# A nanobody against the exposed phenylalanine of a VapC toxin

What does a binder meet on this surface? Most strikingly, a phenylalanine that stands out from a helix, with a methionine near it and acidic residues around them. The target is a VapC family toxin from Lautropia, the toxin half of a bacterial toxin-antitoxin pair. The binder is a nanobody. Structures and verdicts alike are computed here, not measured, so whether any of these designs really binds is unknown.

Target sequence: MNILCDTHVLLWFLDGQTRRFPAETLGLLMDEGNTLHYSDASIWEIAIKFKQKRPDFPYDPQHTVDALNDQEFLQVPIRLRHILETMKLPAVHGDPFDRLLLAQARADGFLLLTADRRILQYQDVLVRAV

Starting nanobody: EVQLVESGGGLVQAGGSLRLFCAASGFTSGYLFSAWLRQAPGKRREWVALIWRNGNISYADSVKDRFTISRDNAKNTVSLQMNSLKPEDTAIYFCARFRRRRMSLWGQGTQVTVSS

Co-folded model of the target and the binder:
Amino acid sequence: MNILCDTHVLLWFLDGQTRRFPAETLGLLMDEGNTLHYSDASIWEIAIKFKQKRPDFPYDPQHTVDALNDQEFLQVPIRLRHILETMKLPAVHGDPFDRLLLAQARADGFLLLTADRRILQYQDVLVRAV
Amino acid sequence: EVQLVESGGGLVQAGGSLRLFCAASGFTSGYLFSAWLRQAPGKRREWVALIWRNGNISYADSVKDRFTISRDNAKNTVSLQMNSLKPEDTAIYFCARFRRRRMSLWGQGTQVTVSS
């Protein structure tokens, strides 16, 4: 299946932050039958946070993209259809990056793998919490 | 070409211990993590323990607190200490190295049999 990973899931997997992943989630990420994807929205979020130069966020956006491509994650560019899909989402979720990821998953038929369990409330989107 | 060779399997009574070894030749880079997996008769292959390049470790819930993965970079080996073994741990155990979303290198496996 086609899996879209949210920003935290991408960083946790690449960084080996193993306490964040149940065994079933690691199984999904390692299954060769699954195609893993990252969104330009996640790279933008990483770039914003990295520019703030916080010691707790050392993730260079170019290095992250290089690592994702080396692990054969496929890029999902932001398209107008994704932006317009955000208008169909309930107003309960305020983070624009999370809203755009959800909209991309909905519009393009991804399973969204996310750190935020509150996203499970969206019944018409294939969502799995970490 | 790179080869992985598992060793240390065998027959052991329930409650006993075994230590598995995985030796690798010729490979020095590119893997995200090293893994132990197992396949019981009639079951799908499942991961058991992972050790990431940065040294962080993951265990499957079924083996947590009983199994310990370790790595010796100087000898290019990965080992799995298996304590408090149960009959349900009976399986062929494989070591692997993960690159590019998939296990890119596999050993031939070593049999572990736990008698009641």

Residues are numbered sequentially along each chain. The phenylalanine is the target's F13, and the methionine is M30. In the starting model, the binder's W52 and F98 both pack on F13, W47 and L50 reach M30, and a run of arginines in CDR3 lies near the target's E32 and E72. Each variant below changes the parent sequence, meaning the best design so far.

## The CDR3 tip, near M30 and E32

What happens when M103, late in CDR3, becomes an aromatic residue through M103F? The methionine makes only slight contact with the target's M30 and E32. The variant is expected to be a much stronger binder, and it becomes the parent sequence. F103 now packs on M30, probably because its larger, flat ring covers more of that greasy side chain. Contacts also shift in CDR2, where N54 gains a hydrogen bond to D15.

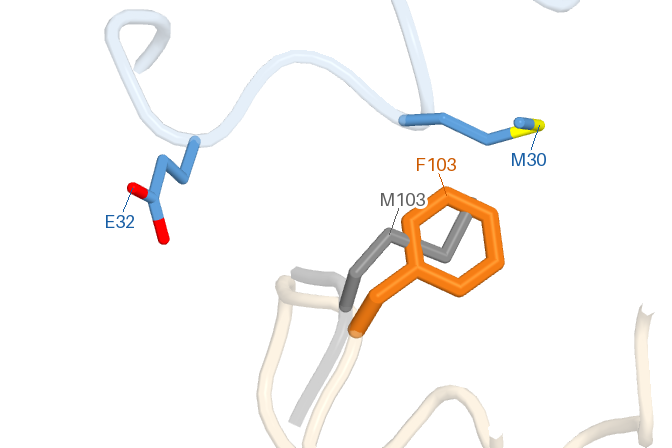
M103F beside the target's M30 and E32, with the old side chain in gray, the new one in orange and the target's residues in blue. Here and below, any dashes link polar atoms that lie close in one sampled model; the text goes by what most predictions agree on, which may be fewer bonds.

Can four mutations at once, I57T and S58A in CDR2 with F98Y and R100G in CDR3, improve on that? Beforehand, I57 has no steady contact, S58 hydrogen-bonds to T18, and F98 packs on M30. R100 pairs its charge with E72, and its backbone bonds to Q71. The variant comes out ahead in the prediction and is carried forward. Y98 now packs on both F13 and M30, and its side chain bonds to the backbone of L29. T57 makes a backbone hydrogen bond to T18, A58 packs on T18, and G100 keeps the backbone bond to Q71. The tyrosine's added hydroxyl may help, but the mutations arrive together, so none can claim the gain.

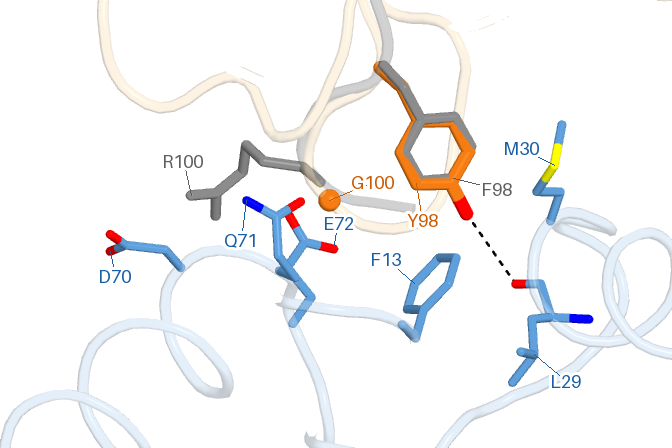
F98Y and R100G, with the target's F13, L29, M30, D70, Q71 and E72.

Does position 101 need its positive charge, or will the neutral R101Q do? The arginine's side chain hydrogen-bonds to the backbone of N34 and E72 and packs against L36 and E72. Predicted binding is stronger with glutamine, which joins the parent sequence. Q101 bonds to the backbone of L36 and E72 and still packs on L36. A plausible reason is that glutamine can satisfy backbone groups without a charge to bury.

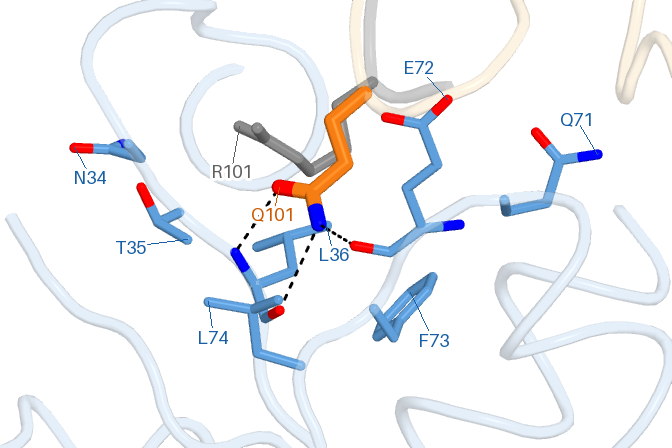
R101Q, with the target's N34, T35, L36, Q71, E72, F73 and L74.

## CDR2 along the D15 and G16 loop

Would a longer side chain serve better at position 56, as in N56Q? The asparagine's side chain hydrogen-bonds to the backbone of D15, and it packs on G16. Predicted affinity is essentially unchanged, so the parent sequence stays. Q56 keeps the packing on G16 but loses the hydrogen bond, which suggests that this bond adds little.

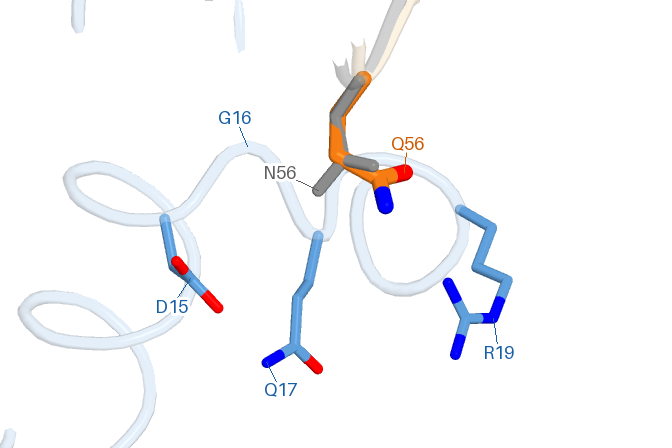
N56Q, with the target's D15, G16, Q17 and R19.

D15 is acidic, so does a positive charge opposite it help? N54K tests this, replacing an asparagine that hydrogen-bonds to both the backbone and the side chain of D15. The variant is predicted to bind about as well as its parent, and the mutation is not kept. K54 forms a salt bridge with D15. The likeliest reading is an even trade, with charge pairing gained and hydrogen bonds given up.

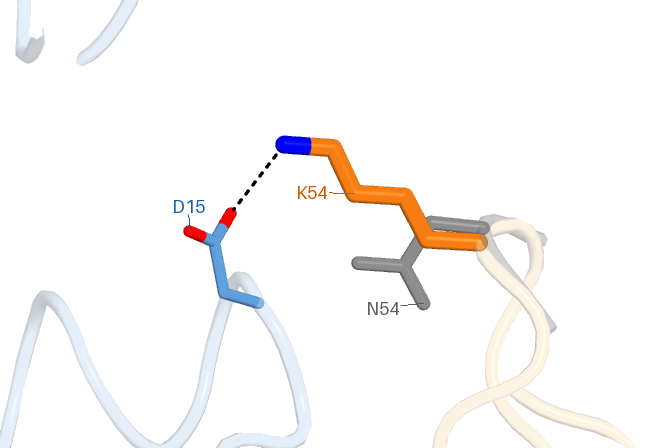
N54K, with the target's D15.

Is W52 the best aromatic residue for F13, or does the smaller ring of W52Y fit as well? The tryptophan packs on F13, D15, G16 and T18, and its side chain hydrogen-bonds to the backbone of F13. The tyrosine variant is a better predicted binder and becomes the parent sequence. Y52 keeps the hydrogen bond and the packing on F13, G16 and T18. Elsewhere, R99 gains a salt bridge with D70, while N54 and N56 lose some contacts around D15 and G16. Perhaps the smaller ring lets neighboring residues settle better, though the contacts don't settle the matter.

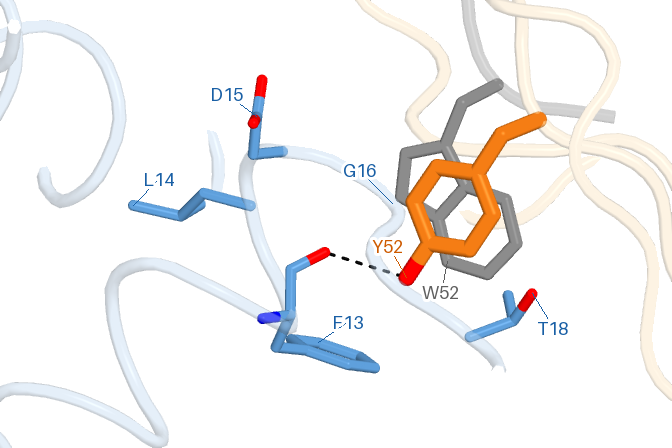
W52Y, with the target's F13, L14, D15, G16 and T18.

With Y52 in place, does N56Q behave differently? N56 now uses its side chain to hydrogen-bond to the backbone of G16. Again the prediction shows no real difference, and the asparagine remains. Q56 packs on G16 without that bond, so the longer polar side chain seems neither to help nor to hurt in either setting.

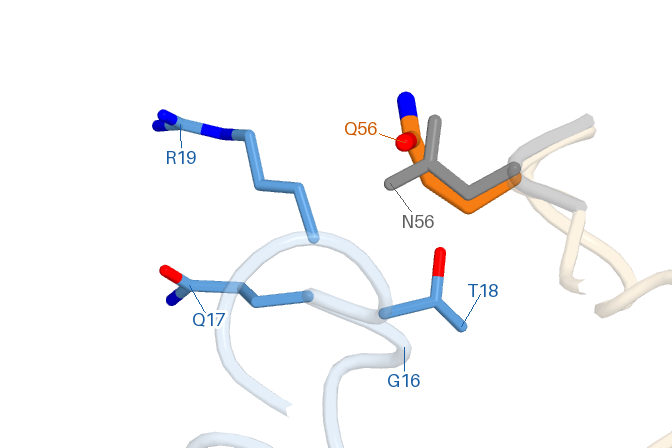
N56Q in the later parent sequence, with the target's G16, Q17, T18 and R19.

## CDR1 and CDR3 around F13 and M30

How much change can the center take? One variant combines F33D, Y59W, Y98F and R99N. In its parent, F33 packs on F13 and M30, Y59 only grazes A23, Y98 packs on F13 and M30 while bonding to the backbone of L29, and R99 forms a salt bridge with D70. The combination is expected to be a far weaker binder and is dropped. D33 has no steady contact, F98 reaches only M30, and W59 still just grazes A23. N99 swaps the salt bridge for hydrogen bonds to D70, and L32 no longer packs on F13 or L14. An acidic group facing greasy F13 and M30 is a natural suspect, but four mutations made together cannot be told apart.

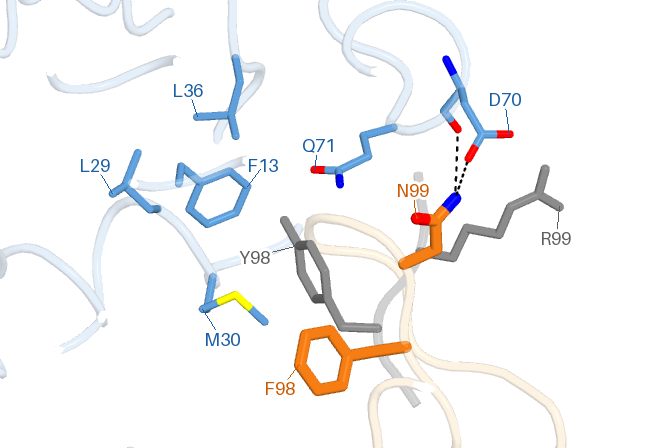
Y98F and R99N, with the target's F13, L29, M30, L36, D70 and Q71.

## CDR2 between G16 and T18

If a longer side chain changes little at position 56, what about nearly none, as in N56A? The asparagine's side chain still holds its hydrogen bond to the backbone of G16. Predicted affinity holds level, and the parent sequence is kept. A56 only brushes G16 and T18, which implies that the lost bond is worth little in the model.

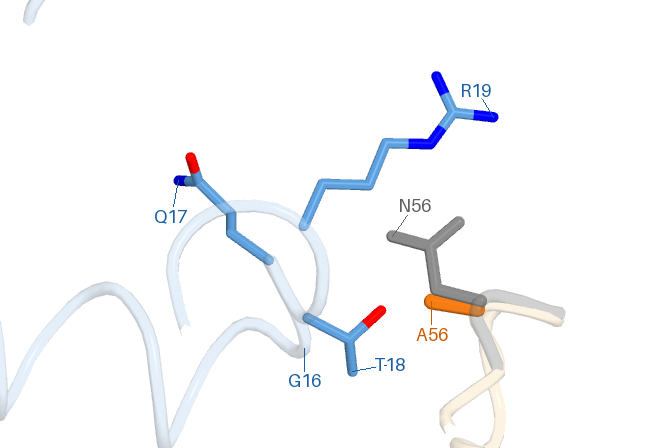
N56A, with the target's G16, Q17, T18 and R19.

Does the side chain at position 57 matter? T57N puts the question to a residue whose contact is a backbone hydrogen bond to T18. The variant neither gains nor loses noticeably in the prediction, and T57 stays. N57 makes the same backbone bond, so the side chain probably has little part in this contact.

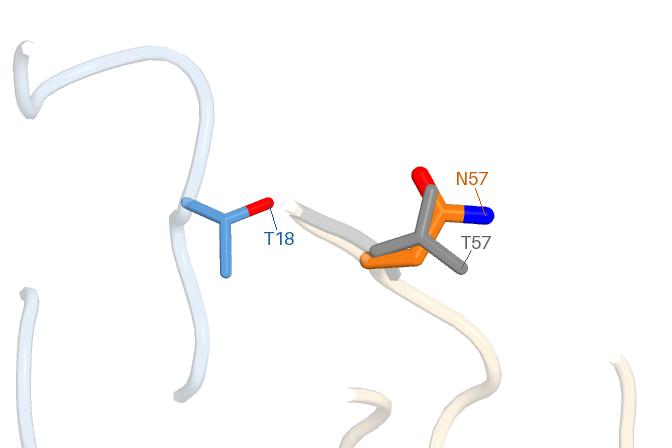
T57N, with the target's T18.

## CDR1 beside D70 and Q71

Can G30 do more with a side chain, as in G30H? The glycine offers a backbone hydrogen bond to Q71. Predicted binding comes out level, so the glycine remains. H30 hydrogen-bonds to D70 in place of the bond to Q71, and one polar contact appears to make up for the other.

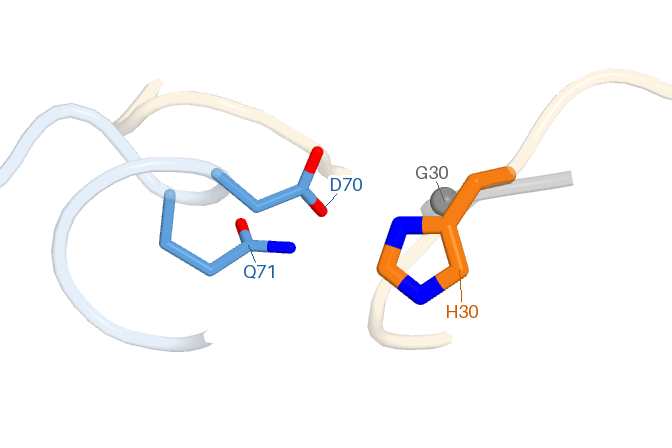
G30H, with the target's D70 and Q71.

## The CDR3 turn and the aromatic core

Is there something to gain by filling the space at G100 with G100T? The glycine's contact is a backbone hydrogen bond to Q71. The predicted strength barely moves, and the mutation is not adopted. T100 keeps that bond and packs on Q71 and E72, but nearby Q101, R102 and F103 each lose a contact, which may cancel the benefit.

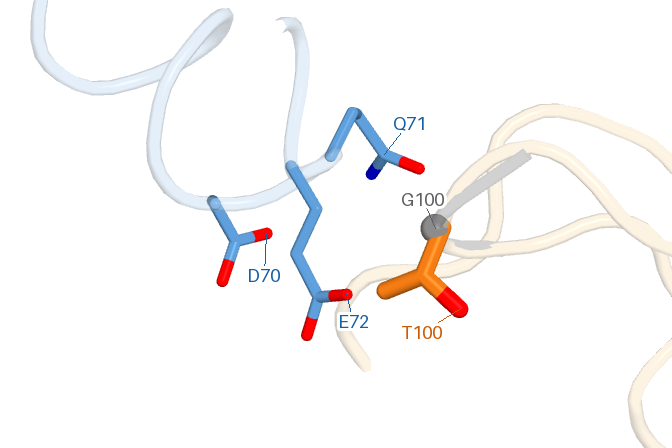
G100T, with the target's D70, Q71 and E72.

What if the aromatic residues of CDR2 and CDR3 change together, in L32I, Y52K, Y59Q and Y98F? Before the change, L32 packs on F13, L14 and Q71. Y52 packs on F13, G16 and T18 and bonds to the backbone of F13, Y59 grazes A23, and Y98 holds F13, M30 and the backbone of L29. This variant falls far behind in the prediction, and the parent sequence stands. The nanobody now sits differently on the target: K52 lies against R19, A23 and L26, I32 packs on R19, F98 keeps only M30, and Q59 touches nothing steadily. Putting a charged, flexible lysine where an aromatic ring met F13 may contribute, but the mutations cannot be separated.

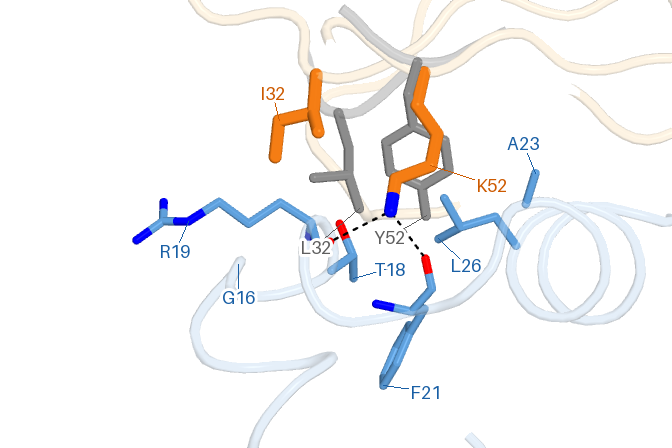
Y52K and L32I, with the old binder laid onto the new pose and the target's G16, T18, R19, F21, A23 and L26.

E72 is acidic, so does an arginine at position 100, as in G100R, earn its place? G100 contributes its backbone bond to Q71. The variant is predicted to be on a par with its parent, and glycine is retained. R100 keeps the backbone bond, adds a salt bridge with E72, and bonds through its side chain to the backbone of D70. Since R102 already pairs with E72 in the parent, the second positive charge may be largely redundant.

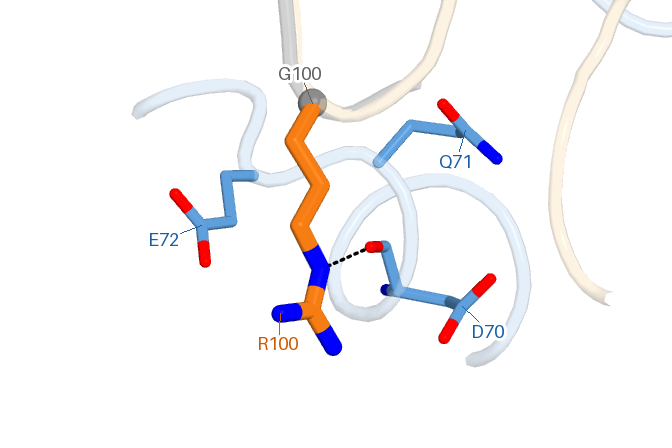
G100R, with the target's D70, Q71 and E72.

And an aromatic residue at the same place, G100Y? Once more it replaces a glycine whose backbone bonds to Q71. No clear change in predicted affinity follows, and the mutation is left out. Y100 keeps the backbone bond and packs on E72, while L32, R102 and F103 lose contacts. A ring beside an acidic, polar patch probably finds little greasy surface to cover.

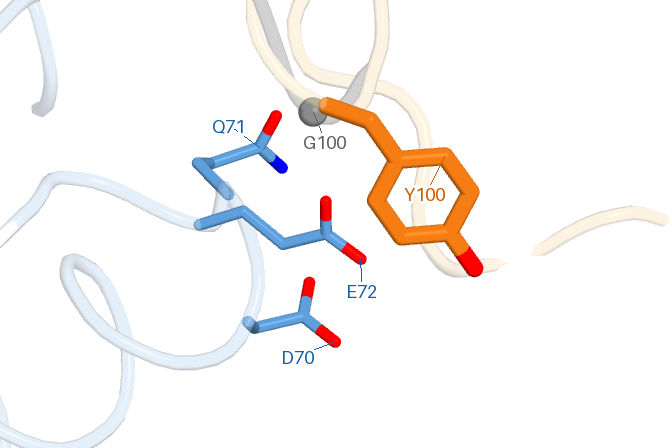
G100Y, with the target's D70, Q71 and E72.

Does Y98 need to be aromatic at all? Y98V tests this on its own, replacing a ring that packs on F13 and M30 and a side chain that bonds to the backbone of L29. The variant is a much poorer predicted binder and is rejected. V98 merely grazes Q71, and Y52 also loses its packing on F13. Valine is small and has neither ring nor hydroxyl, so it likely cannot replace what the tyrosine provides.

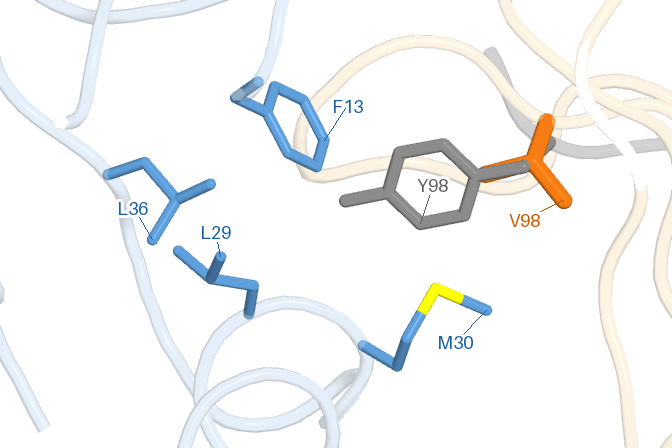
Y98V, with the target's F13, L29, M30 and L36.

## The interface as a whole

Which design leads overall? It is the W52Y variant, which also carries M103F, I57T, S58A, F98Y, R100G and R101Q. It is expected to be a far stronger binder than the starting nanobody.

Best design: EVQLVESGGGLVQAGGSLRLFCAASGFTSGYLFSAWLRQAPGKRREWVALIYRNGNTAYADSVKDRFTISRDNAKNTVSLQMNSLKPEDTAIYFCARYRGQRFSLWGQGTQVTVSS

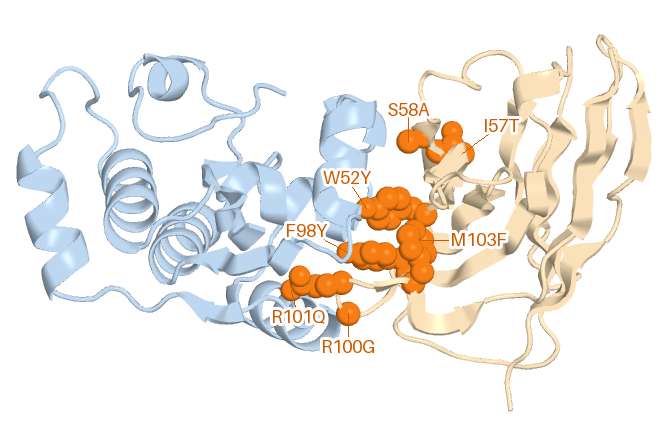
The whole complex, with the target in pale blue, the binder in pale orange and the side chains that differ from the start as orange spheres.

## What this target wants from a binder

Which positions carry the interface? The predictions favor aromatic side chains around F13 and M30. Y98 has the clearest support, since valine alone there costs a great deal. F103 is strongly preferred to methionine, and at position 52 tyrosine beats tryptophan. F33 also packs on this greasy patch, but its only test comes within a combination.

Where does polarity fit? At position 101, neutral glutamine is favored over arginine, with hydrogen bonds to the target's backbone. R99 and R102 pair with the acidic D70 and E72, though neither is tested alone.

Where is there freedom? Positions 30, 54, 56, 57 and 100 accept each single mutation tried in the later parents with little predicted change, so extra contacts there are no promise of stronger binding.

What should be avoided? Above all, a small aliphatic residue at position 98. An acidic residue at 33 or a lysine at 52 also looks risky, but both appear only in combinations that fare badly, so that advice stays tentative.